# A minibinder for a Streptomyces ATP-binding protein

The target was an ATP-binding protein from Streptomyces yangpuensis, or possibly one domain of it.

Target sequence: MPVSRQQRFPQARASVRAARQFAGDALAEWGVSERRDDIRLCVSELAANAVLHGVPEGREFCVRLSLDEGVLWIEVRDSGPGRPVAERVGPEAQRGRGLWLVTTLADEFHIRGEGVGKSARAGFKTLSG

Starting binder: MTPKELRELLKLVGLPSDEELLRMYRKLTGGRPVDDDDDFYRFIEEAVKEVVKELKKKGIDLSDEERKKLKKFLIVKFRLALWEKADEEEDENQ

Predicted structure:
Amino acid sequence: MPVSRQQRFPQARASVRAARQFAGDALAEWGVSERRDDIRLCVSELAANAVLHGVPEGREFCVRLSLDEGVLWIEVRDSGPGRPVAERVGPEAQRGRGLWLVTTLADEFHIRGEGVGKSARAGFKTLSG
Amino acid sequence: MTPKELRELLKLVGLPSDEELLRMYRKLTGGRPVDDDDDFYRFIEEAVKEVVKELKKKGIDLSDEERKKLKKFLIVKFRLALWEKADEEEDENQ
Repeated sequence: MPVSRQQRFPQARASVRAARQFAGDALAEWGVSERRDDIRLCVSELAANAVLHGVPEGREFCVRLSLDEGVLWIEVRDSGPGRPVAERVGPEAQRGRGLWLVTTLADEFHIRGEGVGKSARAGFKTLSG
Repeated sequence: MTPKELRELLKLVGLPSDEELLRMYRKLTGGRPVDDDDDFYRFIEEAVKEVVKELKKKGIDLSDEERKKLKKFLIVKFRLALWEKADEEEDENQ
């Protein structure tokens, strides 16, 4: 049965550290030690992206981790305006940005826009295959 | 190759600690906060070359696949160290 944890964070620099710690706590709770550093790093990069290029003042972003059939998913959702920072950004366009690292490290990476929010989703296989 | 095997190989080479790597990186960039992919990747490429060279001195020749895994490992290790060091410096120097 899949498990998940999520938490909301303010649009503030301190939220990046908080999100990274939240992820570490969830991974420890689920006994996920393989790829722990990859996952923690990607949480930091996605959270930083949300803080730097996210919604207007006063909004929050949500970080969700889930473990489903041996795949660890990170989802960072922002309910900002209709133009997420990561839109239109491919590896060739990204400079000094952590989103490129996420596409390099994750086994799957998707950006989706729906309604008033956008989300970035990264998947990590944690079982040997 | 597993992360554990990579850690054992890196112990064999004597890879500098995270603090030492951060010091070397700051020297390379002149101490500036880095948001430049070129500098970061140049540092990583040099680190990979150095590790490969030291392993070769010990009779260990990494395959292309193993070099890719080494590079990925060093990227993660060093980027996390940069995040954690930046957090410490803000807290201590405010």

All structures and changes in binding described here came from computation, not from measurement.

## The periphery and the target's arginines

The first variant changed the binder's arginine 7 to glutamate, at a position in helix 1 with no persistent target contact. The swap was predicted to be tolerated, and the starting design remained the parent, the best design so far. Glu7 also stayed clear of the target, which probably made the charge reversal unimportant.

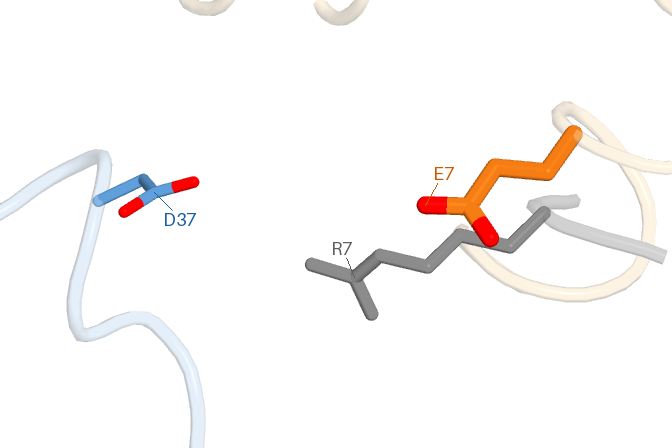
Arginine 7 to glutamate is shown with the target's Asp37, the old side chain in gray, the new in orange and the target in blue. Throughout, dashed lines are the polar contacts of just the one model drawn; the text goes by what most predictions agree on, which may be fewer bonds.

Aspartate 36 to proline altered a binder loop residue that did not engage the target. Predicted binding was essentially unchanged, and the parent was retained. Proline added no contact, and the loop apparently accommodated its rigid ring.

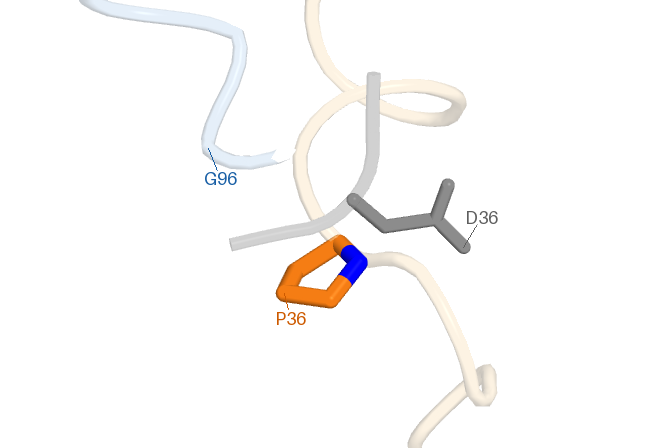
Aspartate 36 to proline is shown with the target's Gly96.

In the binder's helix 4, glutamate 84 to lysine replaced a salt-bridge partner of the target's Arg40. This was predicted to be severely damaging and was discarded. No reliable bound arrangement emerged, plausibly because a positive side chain now faced a positive one.

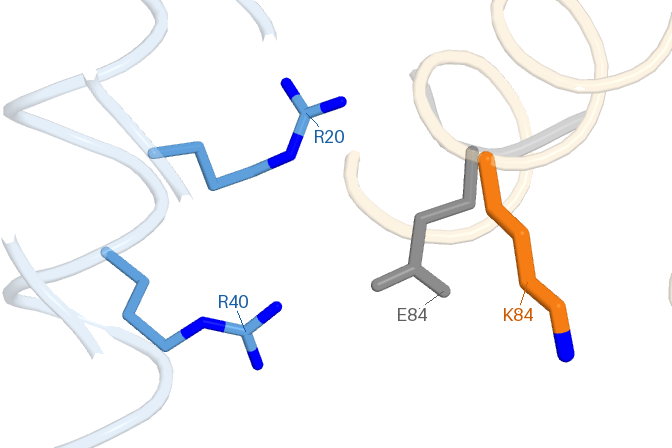
Glutamate 84 to lysine is shown with the target's Arg20 and Arg40.

The binder's noncontacting loop position changed again, with aspartate 36 to threonine. The predicted effect was neutral, so the parent stood. Like proline, threonine found no lasting partner, suggesting that this side chain mattered little.

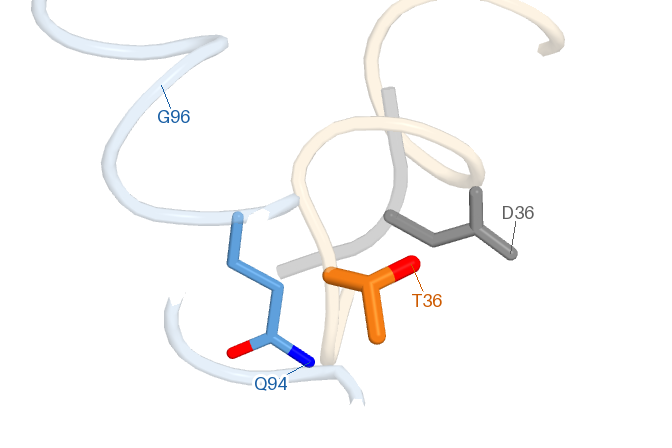
Aspartate 36 to threonine is shown with the target's Gln94 and Gly96.

Aspartate 87 to asparagine neutralized a helix 4 residue that lay against the target's Arg17 and formed a salt bridge with its Arg20. Predicted binding was weaker, and the swap was dropped. Asn87 still touched Arg17 but offered Arg20 only a hydrogen bond. Since the two side chains are similar in size, the missing charge was the likely cause.

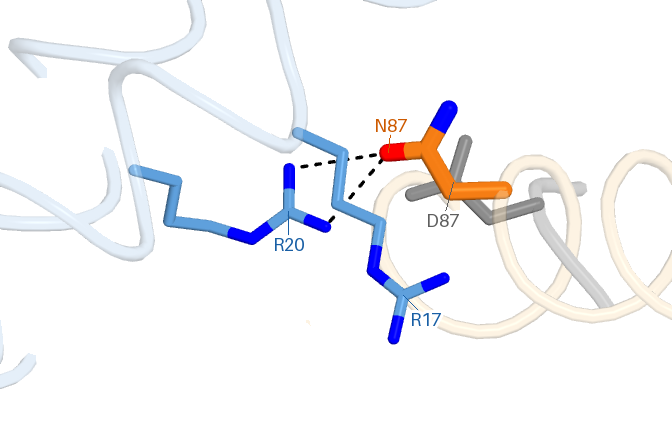
Aspartate 87 to asparagine is shown with the target's Arg17 and Arg20.

## Around the target's Leu41

The binder's Leu80, in helix 4, rested against the target's Asp37 and Leu41. Changing leucine 80 to glutamine was predicted to diminish binding, so leucine stayed. Gln80 kept only the Leu41 contact, while the binder's Val76 parted from the target's Asp37 and Asp38, and Glu84 lost its bridge to the target's Arg40. A polar amide probably fitted this surface less well than leucine, loosening its neighbors too.

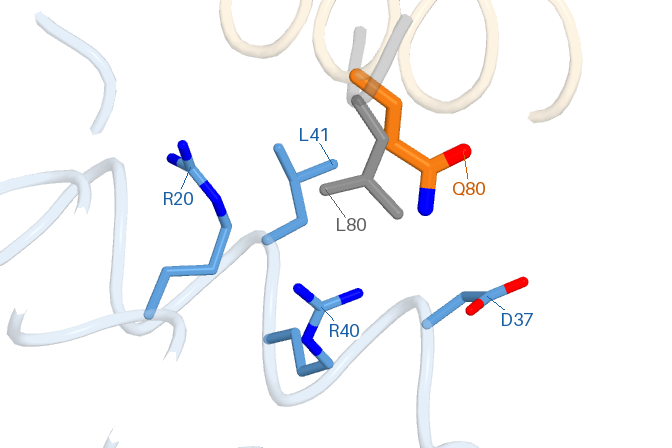
Leucine 80 to glutamine is shown with the target's Arg20, Asp37, Arg40 and Leu41.

Next came arginine 79 to isoleucine. This binder arginine lay along the target's Leu41 and Leu101 and formed a salt bridge with its Glu45. Predicted binding was far weaker, and the variant was set aside. It could not be placed on the target with any certainty. Isoleucine is hydrophobic, but it presumably lacked both the reach and the charge that this site favored.

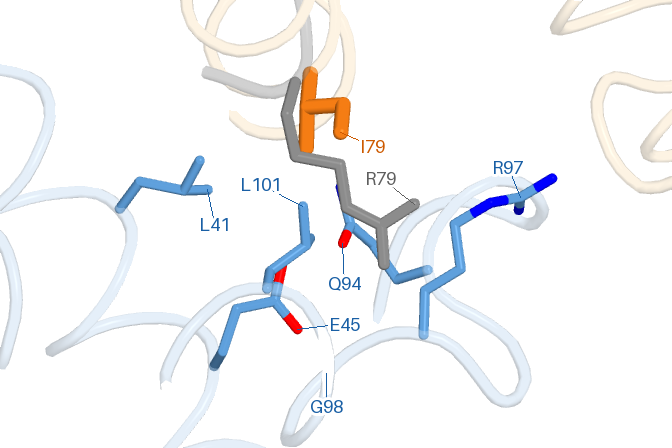
Arginine 79 to isoleucine is shown with target residues including Leu41, Glu45 and Leu101.

## The target's charged patches and the binder's outskirts

Aspartate 87 to glutamate lengthened the binder acid that touched the target's Arg17 and paired with its Arg20. The swap was predicted to be advantageous, and this variant became the parent. Glu87 made the same contacts, so they did not explain the gain, although an extra methylene may have eased the salt bridge's geometry.

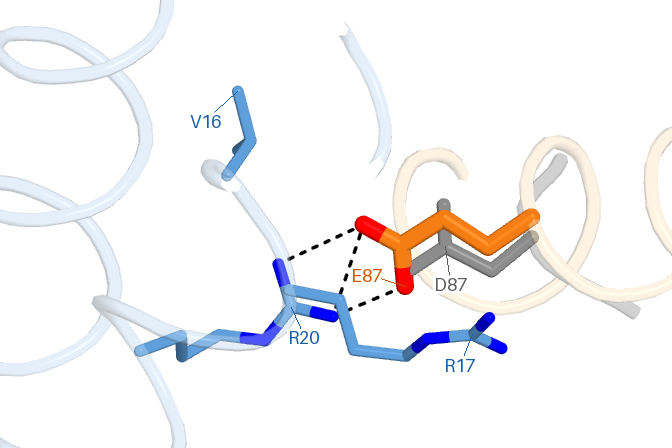
Aspartate 87 to glutamate is shown with the target's Val16, Arg17 and Arg20.

On this parent, glutamate 84 to aspartate shortened the acid paired with the target's Arg40. The change was predicted to diminish binding greatly and was not kept. Yet Asp84 bridged to both Arg20 and Arg40 of the target, leaving the loss unexplained by contacts alone. Aspartate's shorter reach or lower helix propensity may have contributed.

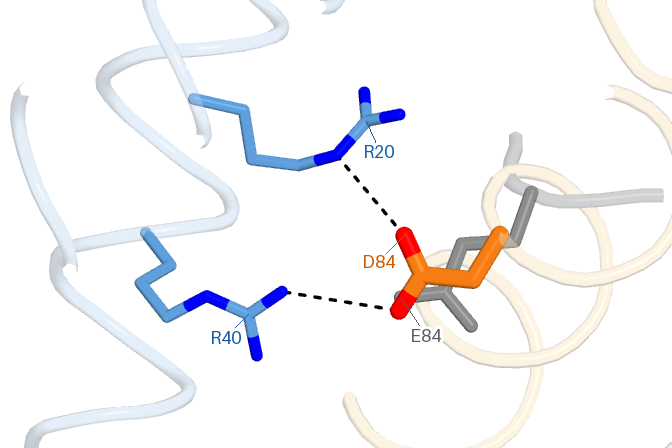
Glutamate 84 to aspartate is shown with the target's Arg20 and Arg40.

Proline 3 to histidine changed the start of the binder's helix 1, outside the interface. It was predicted to be tolerated without benefit, leaving the parent in place. His3 likewise had no lasting contact with the target.

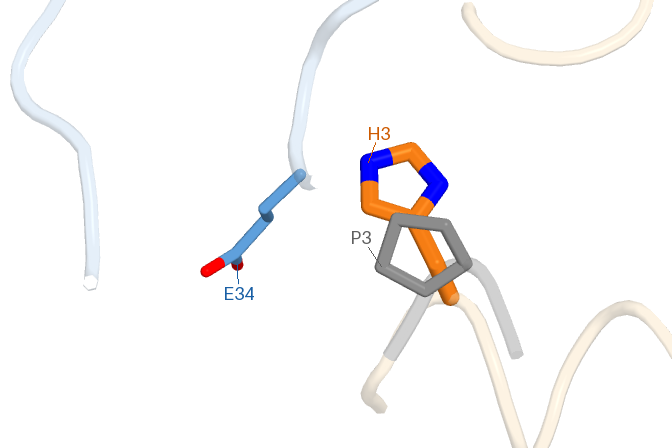
Proline 3 to histidine is shown with the target's Glu34.

Valine 76 to threonine introduced a hydroxyl where helix 4 met the target's Asp37, Asp38, Leu41 and Leu105. This was predicted to boost binding, and Thr76 joined Glu87 in the parent. Threonine gave up Leu105 but kept the other contacts and hydrogen-bonded to Asp38. It probably suited this partly acidic site by adding a donor within a valine-like shape. Elsewhere, the binder's own Asp37 gained a hydrogen bond to the backbone of the target's Gly98, though it also approached the target's like-charged Glu45.

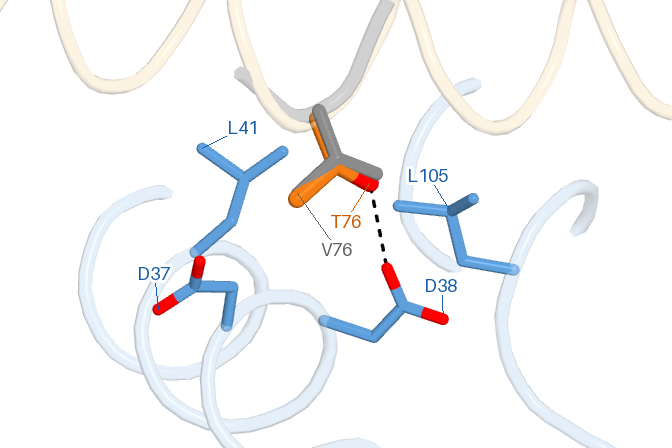
Valine 76 to threonine is shown with the target's Asp37, Asp38, Leu41 and Leu105.

Glutamate 87 to tryptophan put a large aromatic ring in place of the acid that engaged the target's Arg17 and Arg20. Predicted binding fell sharply, so glutamate was retained. Trp87 instead touched the target's Arg13, Val16 and Leu52, with hydrogen bonding to Arg13. These new contacts apparently could not make up for the lost salt bridge to Arg20.

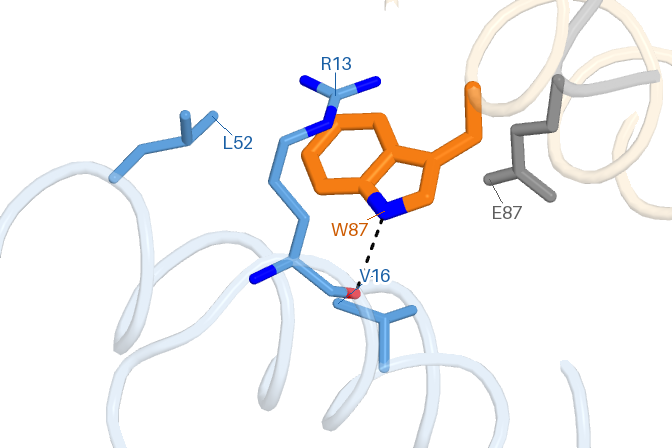
Glutamate 87 to tryptophan is shown with the target's Arg13, Val16 and Leu52, the old binder overlaid on the new pose.

Glutamate 87 to lysine reversed the charge facing the target's Arg17 and Arg20. The swap was predicted to be highly damaging and was rejected. No dependable model of the complex resulted. Repulsion from the arginines was a likely reason, consistent with the poorer predictions for uncharged residues here.

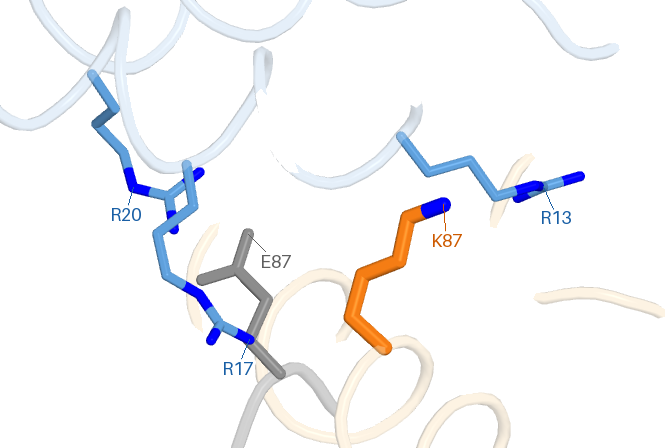
Glutamate 87 to lysine is shown with the target's Arg13, Arg17 and Arg20.

## From the target's Glu45 outward

Tryptophan 83 to tyrosine exchanged aromatic rings in helix 4, where the indole touched the target's Val16 and Ala48 and hydrogen-bonded to its Glu45. Predicted binding was stronger, and the swap was carried forward. Tyr83 preserved the hydrogen bond but settled against the target's Leu41 and Glu45. The binder's Glu87 gained a salt bridge to the target's Arg17, while the binder's Asp35 and Glu90 lost theirs to the target's Arg13. The smaller ring may have let the helix seat more favorably.

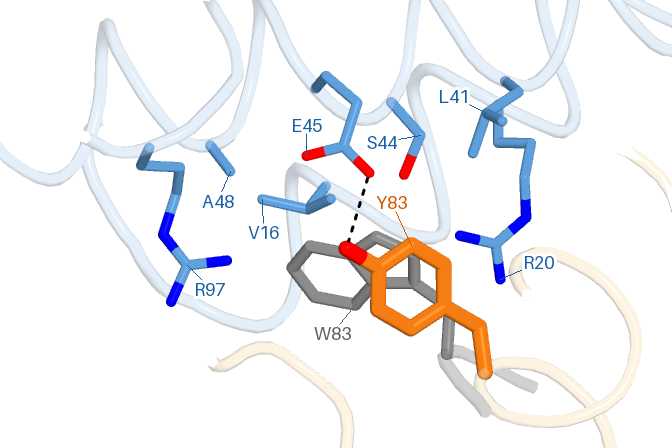
Tryptophan 83 to tyrosine is shown with target residues including Val16, Leu41, Glu45 and Ala48.

Aspartate 18 to glutamine removed a charge from the binder's helix 2, away from the target. Predicted binding hardly moved, and the parent was kept. Gln18 was also out of reach, and the modelled loss of a bridge between the binder's Glu84 and the target's Arg20 had no evident cost.

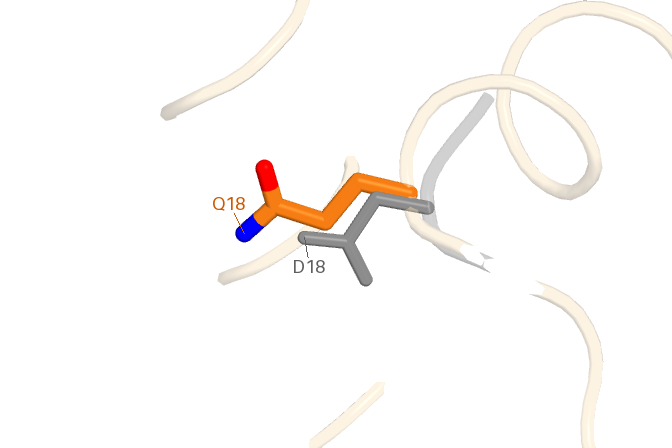
Aspartate 18 to glutamine is shown with no target residue near enough to draw.

Near the end of helix 4, aspartate 91 to glutamine replaced an acid paired with the target's Arg17. This was predicted to be damaging and was not adopted. Gln91 made a hydrogen bond in place of the salt bridge, and the binder's Glu87 also lost its bridge to Arg17. Once more, an amide seemed a poor substitute for a carboxylate.

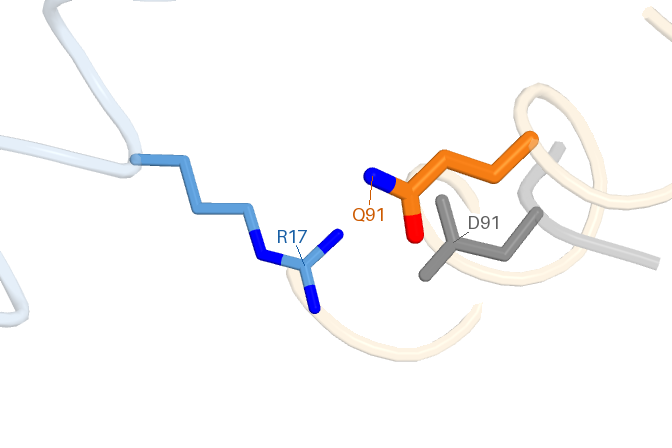
Aspartate 91 to glutamine is shown with the target's Arg17.

## The interface as a whole

The best design combined aspartate 87 to glutamate, valine 76 to threonine and tryptophan 83 to tyrosine. Its predicted binding was far stronger than that of the starting design, and its interface was modelled with confidence.

Final binder: MTPKELRELLKLVGLPSDEELLRMYRKLTGGRPVDDDDDFYRFIEEAVKEVVKELKKKGIDLSDEERKKLKKFLITKFRLALYEKAEEEEDENQ

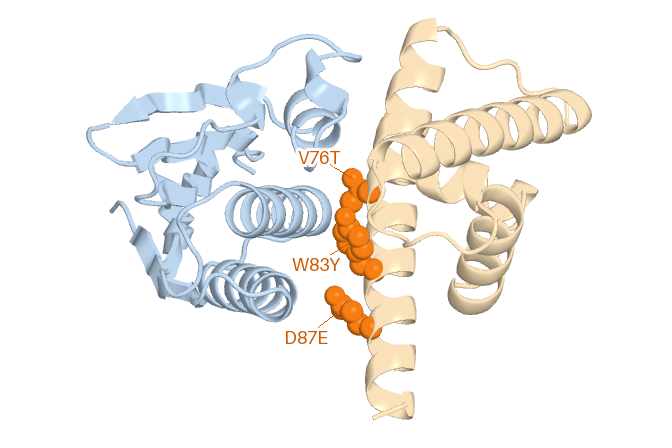
The final complex is shown with the target in pale blue, the binder in pale orange and the changed side chains as orange spheres.

The predictions favored a binder whose helix 4 matched the target's changing chemistry along its length. Toward one end, the acids Glu84, Glu87 and Asp91 faced the target's Arg17, Arg20 and Arg40, with glutamate preferred over aspartate at 84 and 87. In the middle, the long, positive Arg79, hydrophobic Leu80 and aromatic Tyr83 gathered around the target's Leu41, with Arg79 and Tyr83 also engaging its Glu45. At binder position 76, a small hydroxyl-bearing side chain suited the target's Asp38.

Swaps at the noncontacting binder positions 3, 7, 18 and 36 made little predicted difference. The changes the predictions disfavored were lysine at 84 or 87, a shorter acid at 84, loss of charge at 79, 87 or 91, and a polar amide at 80.